# Antibody variants against the RNA-binding protein KhpA

The target, KhpA: MKSLVEHIAKALVDEPDEVLVTEQQEGDTLSITLYVHPSDVGKVIGKQGRTAKAMRSLVYAAAVPEHKRVRLDIVD

The starting antibody Fv, numbered sequentially along each chain: VH: QVQLQESGPGLVKPSQTLSLTCSFSGFSLDDDGVGVGWIRQPSGKGLEWLAHIDDFGDKSYNPSLKSRLTISKDTSKNQVSLKITSVTAADTAVYFCARLIRNRKYFDSWGQGTLVTVSS VL: DIQMTQSTSSLSASVGDRVTITCRASQSINKLLNWYQQKPGKAVKLLIYWANRLQSGVPSRFSGSGSGTDYTLTISSLQQEDFATYFCQQGYTLPYTFGQGTKLEIK

Structure prediction before any mutation:
Amino acid sequence: MKSLVEHIAKALVDEPDEVLVTEQQEGDTLSITLYVHPSDVGKVIGKQGRTAKAMRSLVYAAAVPEHKRVRLDIVD
Amino acid sequence: QVQLQESGPGLVKPSQTLSLTCSFSGFSLDDDGVGVGWIRQPSGKGLEWLAHIDDFGDKSYNPSLKSRLTISKDTSKNQVSLKITSVTAADTAVYFCARLIRNRKYFDSWGQGTLVTVSS
Amino acid sequence: DIQMTQSTSSLSASVGDRVTITCRASQSINKLLNWYQQKPGKAVKLLIYWANRLQSGVPSRFSGSGSGTDYTLTISSLQQEDFATYFCQQGYTLPYTFGQGTKLEIK
């Protein structure tokens, strides 16, 4: 999950070297946190949150084969 | 405005279960991206994170104590509870509860702490 | 687990001094490092988050720096109310871990 989110985020932002993704198991949930340069937050969220929603959908779909709950937080 | 307050027994005998309650106001565990955690401090020593529970009800425990710890929440009462089983003198400490900002990985509001002494 | 080490357990300084407190992680924590202030009888206070971000309501004389494994908290001009114990905490991975603290005493 971490590398999937990292790859997508680096493709969307102007400062790919400032992309940081952390991955933590919190109970039954795999918690993924995406950090980006402040100038890039809008690029990752997108208009009306559509980019963030699409990224969450991809992460959730990738989690189904592993029977994991996944939570993606984008730090703003 | 955000306030947390710990309550506990003060004195517990060895081998018993220590029960702590955190009562808080100014936020809810229904709020997005928050949690409540427990941190302890033995006298003259550093801080040790014990556990936290988040707005989804997901629980995280310090592996060094995991088999002895149980965290739970009552969102309607704005309370979080921690139980520690089979206590020893090593569990003597000031116990803090604190609000976790989950996506930022920090504790931004703390209670004043409650002293728990384990003594026969 | 990531060990957090504050090499100085106690530090004495005078009002007006520039003070630095150091914190080292046993591995890189990518600036996910927070600083807290503890005074007797008071709630612990978050000062700095993510190495160098000042928490709201914290005086600007407090600043943080560092990357990788090495981090510092700086008080540019020490005030009487800054007498306290200071802890670092990593948020990079569970279990969250704290340094053992640095007690700042006014000369």

All structures and binding outcomes here are computed predictions, not measurements.

## 1. Heavy N103T and light T93N

Is heavy N103T with light T93N deleterious to binding of KhpA?

Result: No, the pair is predicted to be advantageous, and this variant becomes the parent for further swaps. In CDR-H3, heavy Thr103 keeps asparagine's backbone hydrogen bond to target Tyr35 and its packing against target Asp73 and Val75. In CDR-L3, light Asn93 only grazes the target, as threonine did.

Elsewhere, light Tyr92 gains a hydrogen bond to target Lys2, light Leu94 settles against target Gln24, and heavy Asp58 replaces heavy Asp55 in a salt bridge with target Arg71. Neither swap can be credited alone.

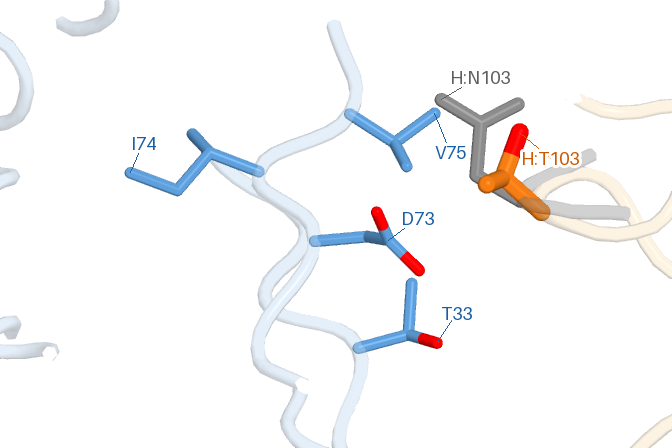
Heavy N103T, with the old side chain gray, the new one orange, and target Thr33, Asp73, Ile74 and Val75 blue. Here and below, any dashes link polar atoms that lie close in one sampled model; a bond that most other predictions lack is treated as absent in the text.

## 2. Heavy F56Y

Can you tell me whether heavy F56Y damages the interface?

Result: No, predicted binding holds, and the parent stays. Either ring at this CDR-H2 position lies against target Arg71, and the added hydroxyl finds no evident partner.

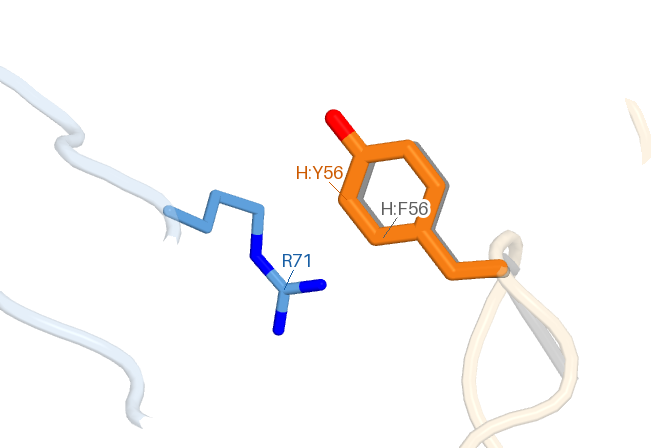
Heavy F56Y beside target Arg71.

## 3. Light W50T

What would you expect from light W50T?

Result: Expect much weaker binding. Light Trp50 in CDR-L2 rests against target Tyr35 and Val75, whereas threonine makes no lasting contact. Light Leu94 also loses its packing with target Gln24. The broad indole probably covers a patch that a short side chain cannot reach, and the parent keeps it.

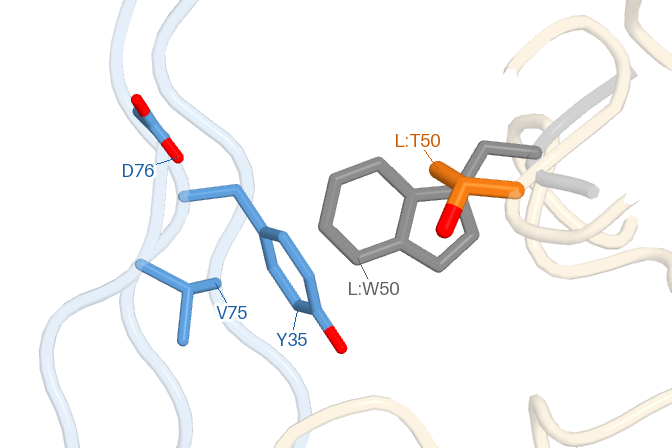
Light W50T with target Tyr35, Val75 and Asp76.

## 4. Light L94Y

Is light L94Y worth synthesizing for tighter binding?

Result: No, it is predicted to bind worse, so leucine stays. Tyrosine keeps this CDR-L3 position's packing against target Gln24 and adds packing and a hydrogen bond with target Glu26. Other contacts form nearby, but heavy Lys105 loses its salt bridge to that glutamate, which may outweigh the gains.

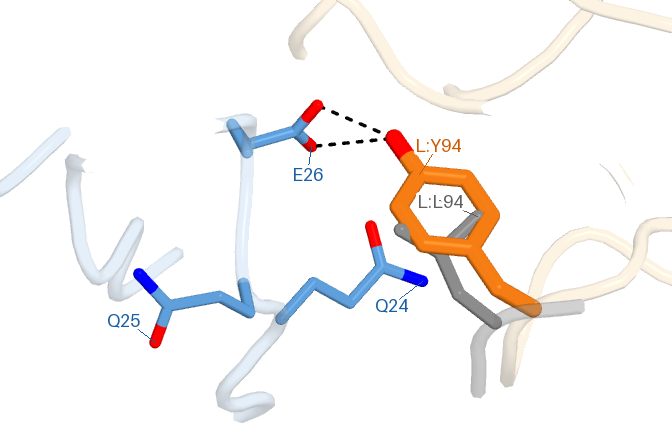
Light L94Y with target Gln24, Gln25 and Glu26.

## 5. Light Y92F and Y96N

Light Y92F with light Y96N would impair recognition of KhpA. True?

Result: True, modelled recognition is impaired, and neither CDR-L3 swap is kept. Light Phe92 retains packing against target Thr22 and a backbone hydrogen bond to target Gln24, but loses the hydrogen bond to target Lys2. Target Gln24 loses its hydrogen bond from light Tyr96 and its contact with light Leu94. Either tyrosine, or both, could matter.

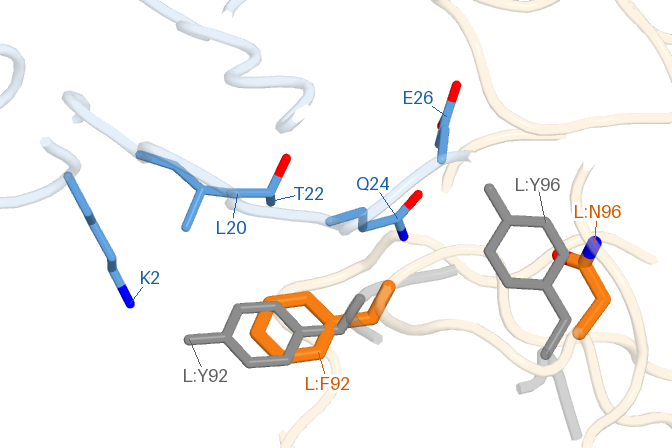
Light Y92F and Y96N with target Lys2, Leu20, Thr22, Gln24 and Glu26.

## 6. Heavy K59Q

Could you check whether heavy K59Q gives KhpA a stronger partner than the parent?

Result: No, an equivalent one is predicted, and the parent is unchanged. Both residues at this CDR-H2 position form a main-chain hydrogen bond with the backbone of target Gly27, which probably explains why the swap matters little.

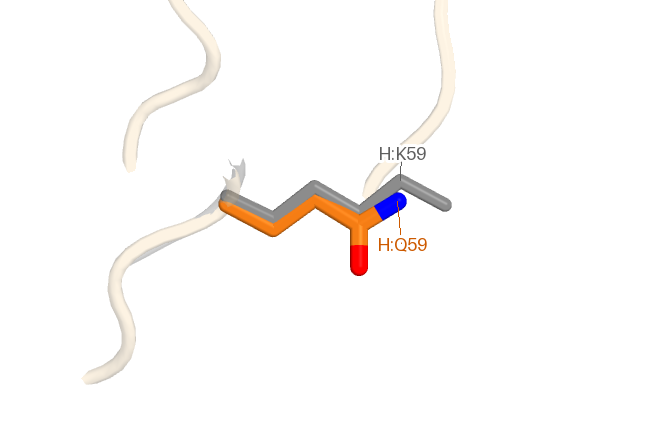
Heavy K59Q, with no target residue near enough to draw.

## 7. Light W50G

Is light W50G deleterious to binding?

Result: Yes, it is predicted to be deleterious, and tryptophan stays. Glycine gives up the packing against target Tyr35 and Val75, and new packing by heavy Asp58 and Arg104 apparently cannot compensate. The contacts do not clearly explain why glycine costs less than threonine.

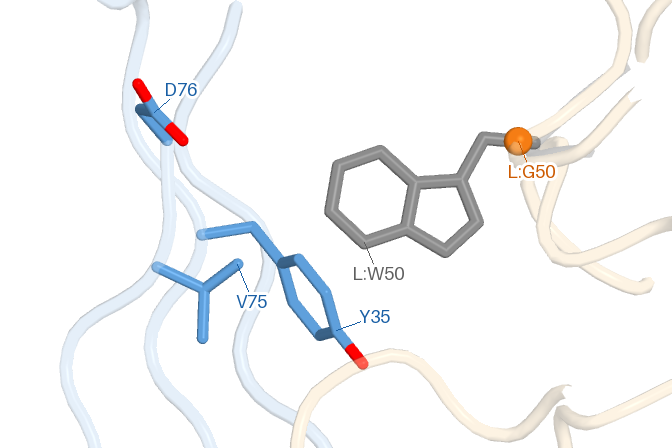
Light W50G with target Tyr35, Val75 and Asp76.

## 8. Heavy D58H

Can you tell me whether heavy D58H damages the interface?

Result: Yes, predicted binding suffers greatly, and the swap is dropped. Heavy Asp58 in CDR-H2 hydrogen-bonds to target Thr29 and forms a salt bridge with target Arg71. The variant cannot be placed reliably on the target, but a bulkier, mostly neutral histidine plausibly makes a poor substitute for that carboxylate.

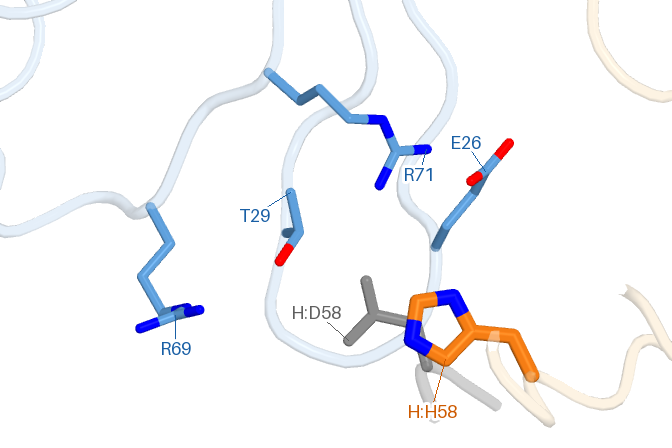
Heavy D58H with target Glu26, Thr29, Arg69 and Arg71.

## 9. Heavy R102Q and K105M

What would you expect if heavy R102Q and K105M were applied together?

Result: Expect far weaker binding, so the parent stands. In its CDR-H3, heavy Arg102 pairs with target Asp73, while heavy Lys105 pairs with target Glu26 and leans against target Gln24. Neutral replacements cannot form these salt bridges, a likely cause, although the variant's binding geometry is uncertain.

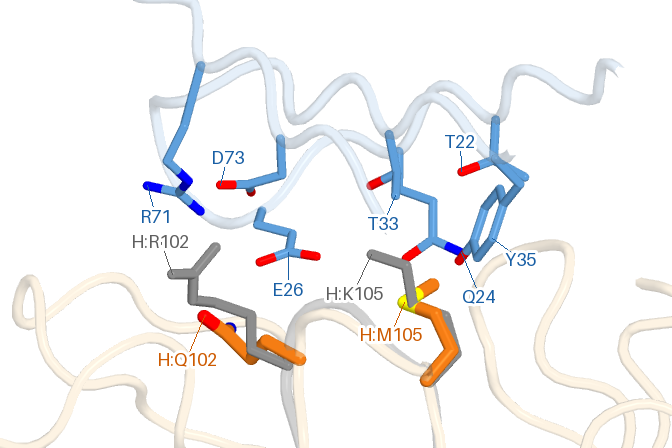
Heavy R102Q and K105M laid onto the parent's pose, with target Thr22, Gln24, Glu26, Thr33, Tyr35, Arg71 and Asp73.

## 10. Heavy S60D

Is heavy S60D worth making if my goal is tighter binding?

Result: No, it is predicted to bind far worse, and serine stays. Heavy Ser60 in CDR-H2 only brushes target Gln25, Glu26 and Gly27. No dependable complex emerges with aspartate, whose charge may repel target Glu26.

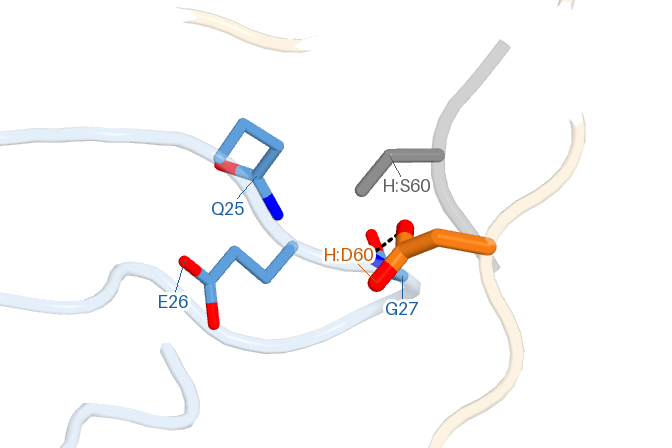
Heavy S60D with target Gln25, Glu26 and Gly27.

## 11. Heavy F56A and K105G

Heavy F56A with heavy K105G would impair recognition. True?

Result: True, predicted recognition is severely impaired, and both swaps are discarded. They remove the ring lying against target Arg71 and the lysine that engages target Gln24 and Glu26. Glycine may also loosen CDR-H3. The variant's placement is unreliable, and the two effects cannot be separated.

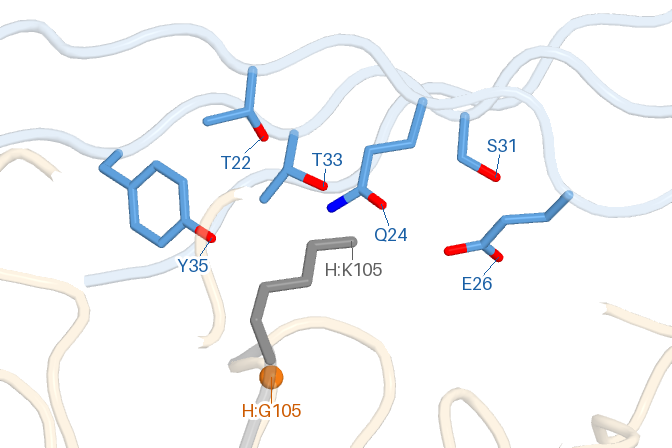
Heavy K105G with target Thr22, Gln24, Glu26, Ser31, Thr33 and Tyr35.

## 12. Light N30G

Could you check whether light N30G gives KhpA a stronger partner?

Result: Yes, a stronger one is predicted, and it becomes the parent. Light Asn30 in CDR-L1 sits against target Leu20, which glycine only skims. Reduced contact does not explain the gain, though glycine might let the loop adopt a less strained shape.

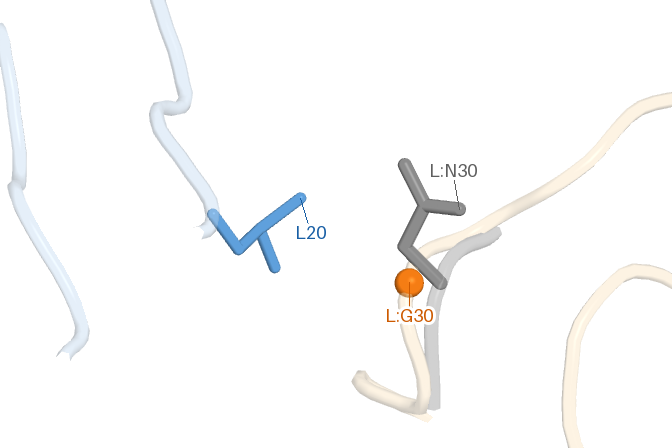
Light N30G beside target Leu20.

## 13. Heavy R102D and K105V

Is heavy R102D with heavy K105V deleterious to binding?

Result: Yes, it is predicted to be highly deleterious, and the parent stays. Neither replacement can keep the salt bridges to target Asp73 and Glu26, and aspartate brings negative charge toward those acids. Charge mismatch is a plausible cause, but the modelled complex is too uncertain to show it.

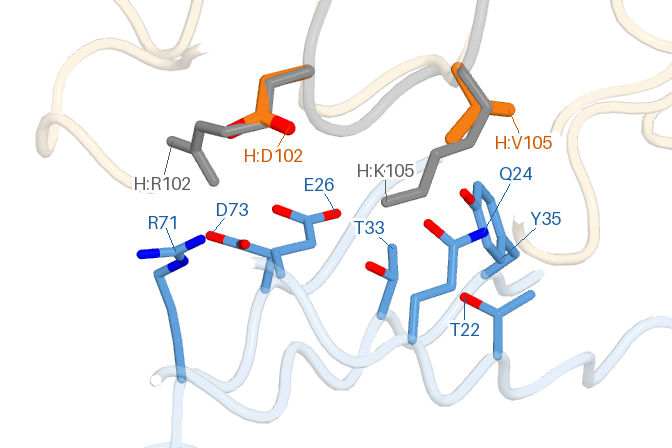
Heavy R102D and K105V laid onto the parent's pose, with target Thr22, Gln24, Glu26, Thr33, Tyr35, Arg71 and Asp73.

## 14. Heavy R102N

Can you tell me whether heavy R102N alone damages the interface?

Result: Yes, predicted binding suffers, so arginine is retained. Asparagine trades the salt bridge with target Asp73 for a hydrogen bond to target Glu26. Heavy Asp58 also loses its bridge to target Arg71, and heavy Thr103 its packing against target Val75. Arginine seems worth having despite the like charge of target Arg71 nearby.

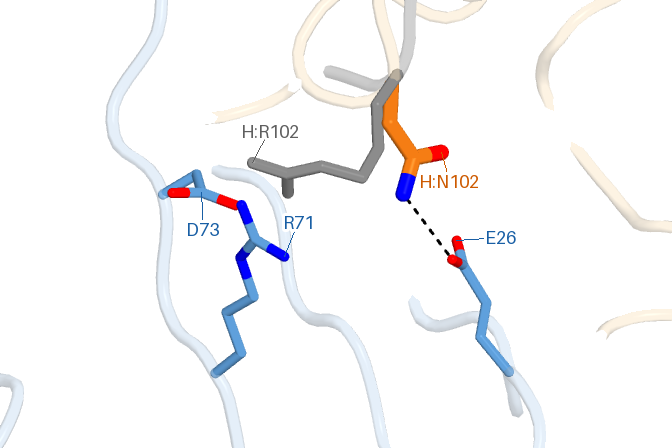
Heavy R102N with target Glu26, Arg71 and Asp73.

## 15. Light I29V

What would you expect from light I29V?

Result: Expect stronger binding; this variant becomes the parent. Light Ile29 in CDR-L1 has no persistent target contact, and valine only just reaches target Leu20. Light Lys31, however, now rests against target Tyr35, suggesting that the smaller side chain helps indirectly by reseating the loop.

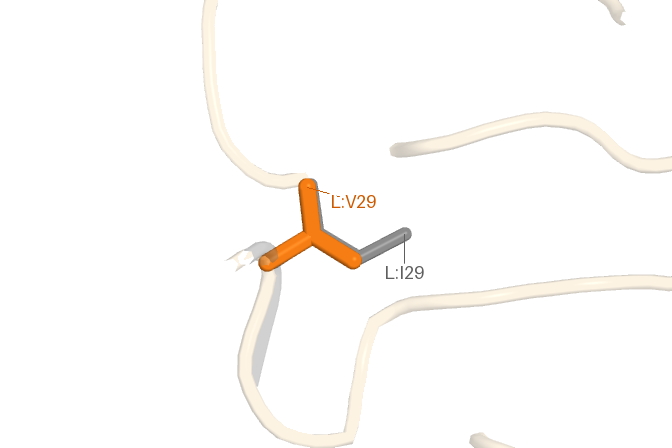
Light I29V, with no target residue near enough to draw.

## 16. Heavy R102H and T103I

Is heavy R102H with heavy T103I worth synthesizing for tighter binding?

Result: No, it is predicted to bind worse, and neither swap is kept. Heavy Ile103 preserves threonine's contacts, while heavy His102 engages target Glu26 instead of Asp73. Heavy Lys105 trades its salt bridge with target Glu26 for a hydrogen bond to target Thr33, heavy Asp55 replaces heavy Asp58 at target Arg71, and light Lys31 leaves target Tyr35. The lost CDR-H3 charge pairs may be responsible, though neither swap is tested alone.

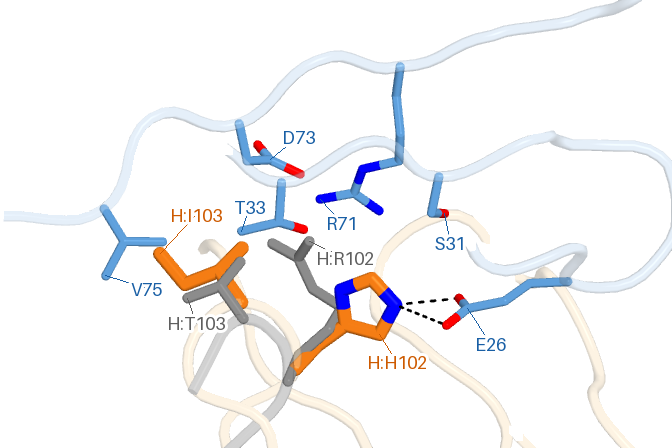
Heavy R102H and T103I with target Glu26, Ser31, Thr33, Arg71, Asp73 and Val75.

## The resulting design

The best design carries heavy N103T and light I29V, N30G and T93N, and is predicted to bind far better than the start.

Its sequence: VH: QVQLQESGPGLVKPSQTLSLTCSFSGFSLDDDGVGVGWIRQPSGKGLEWLAHIDDFGDKSYNPSLKSRLTISKDTSKNQVSLKITSVTAADTAVYFCARLIRTRKYFDSWGQGTLVTVSS VL: DIQMTQSTSSLSASVGDRVTITCRASQSVGKLLNWYQQKPGKAVKLLIYWANRLQSGVPSRFSGSGSGTDYTLTISSLQQEDFATYFCQQGYNLPYTFGQGTKLEIK

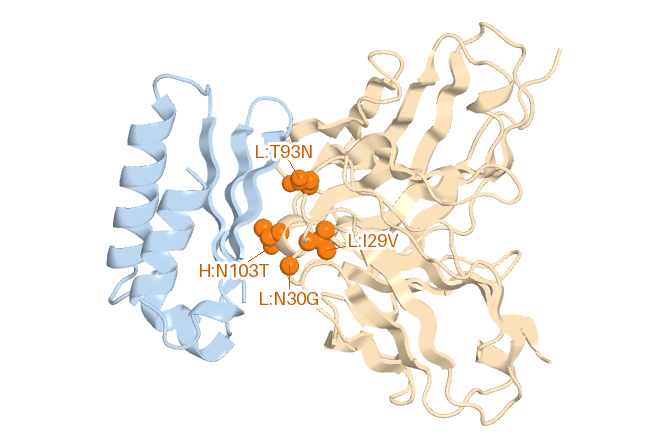
The whole final complex, with the target pale blue, the binder pale orange and side chains that differ from the start as orange spheres.

## What does KhpA want from a binder?

The predictions favor matched charges across the target's strands: acidic heavy Asp54 and Asp58 at target Arg71, with Asp58 also reaching target Arg69, and basic heavy Arg102 and Lys105 at target Asp73 and Glu26, respectively.

They also favor aromatic side chains. Light Trp50 covers target Tyr35 and Val75, either phenylalanine or tyrosine suits heavy position 56, and light Tyr92 and Tyr96 offer hydrogen bonds to target Lys2 and Gln24. In CDR-L1, near target Leu20, the smaller light Val29 and Gly30 are preferred. Heavy positions 59 and 103 make backbone hydrogen bonds that survive the swaps tried.

The predictions argue against shrinking light Trp50, stripping the charge from heavy Asp58 or the basic CDR-H3 pair, or placing aspartate at heavy position 60 or tyrosine at light position 94. Added contacts near target Glu26 appear to be a poor trade when they cost a salt bridge.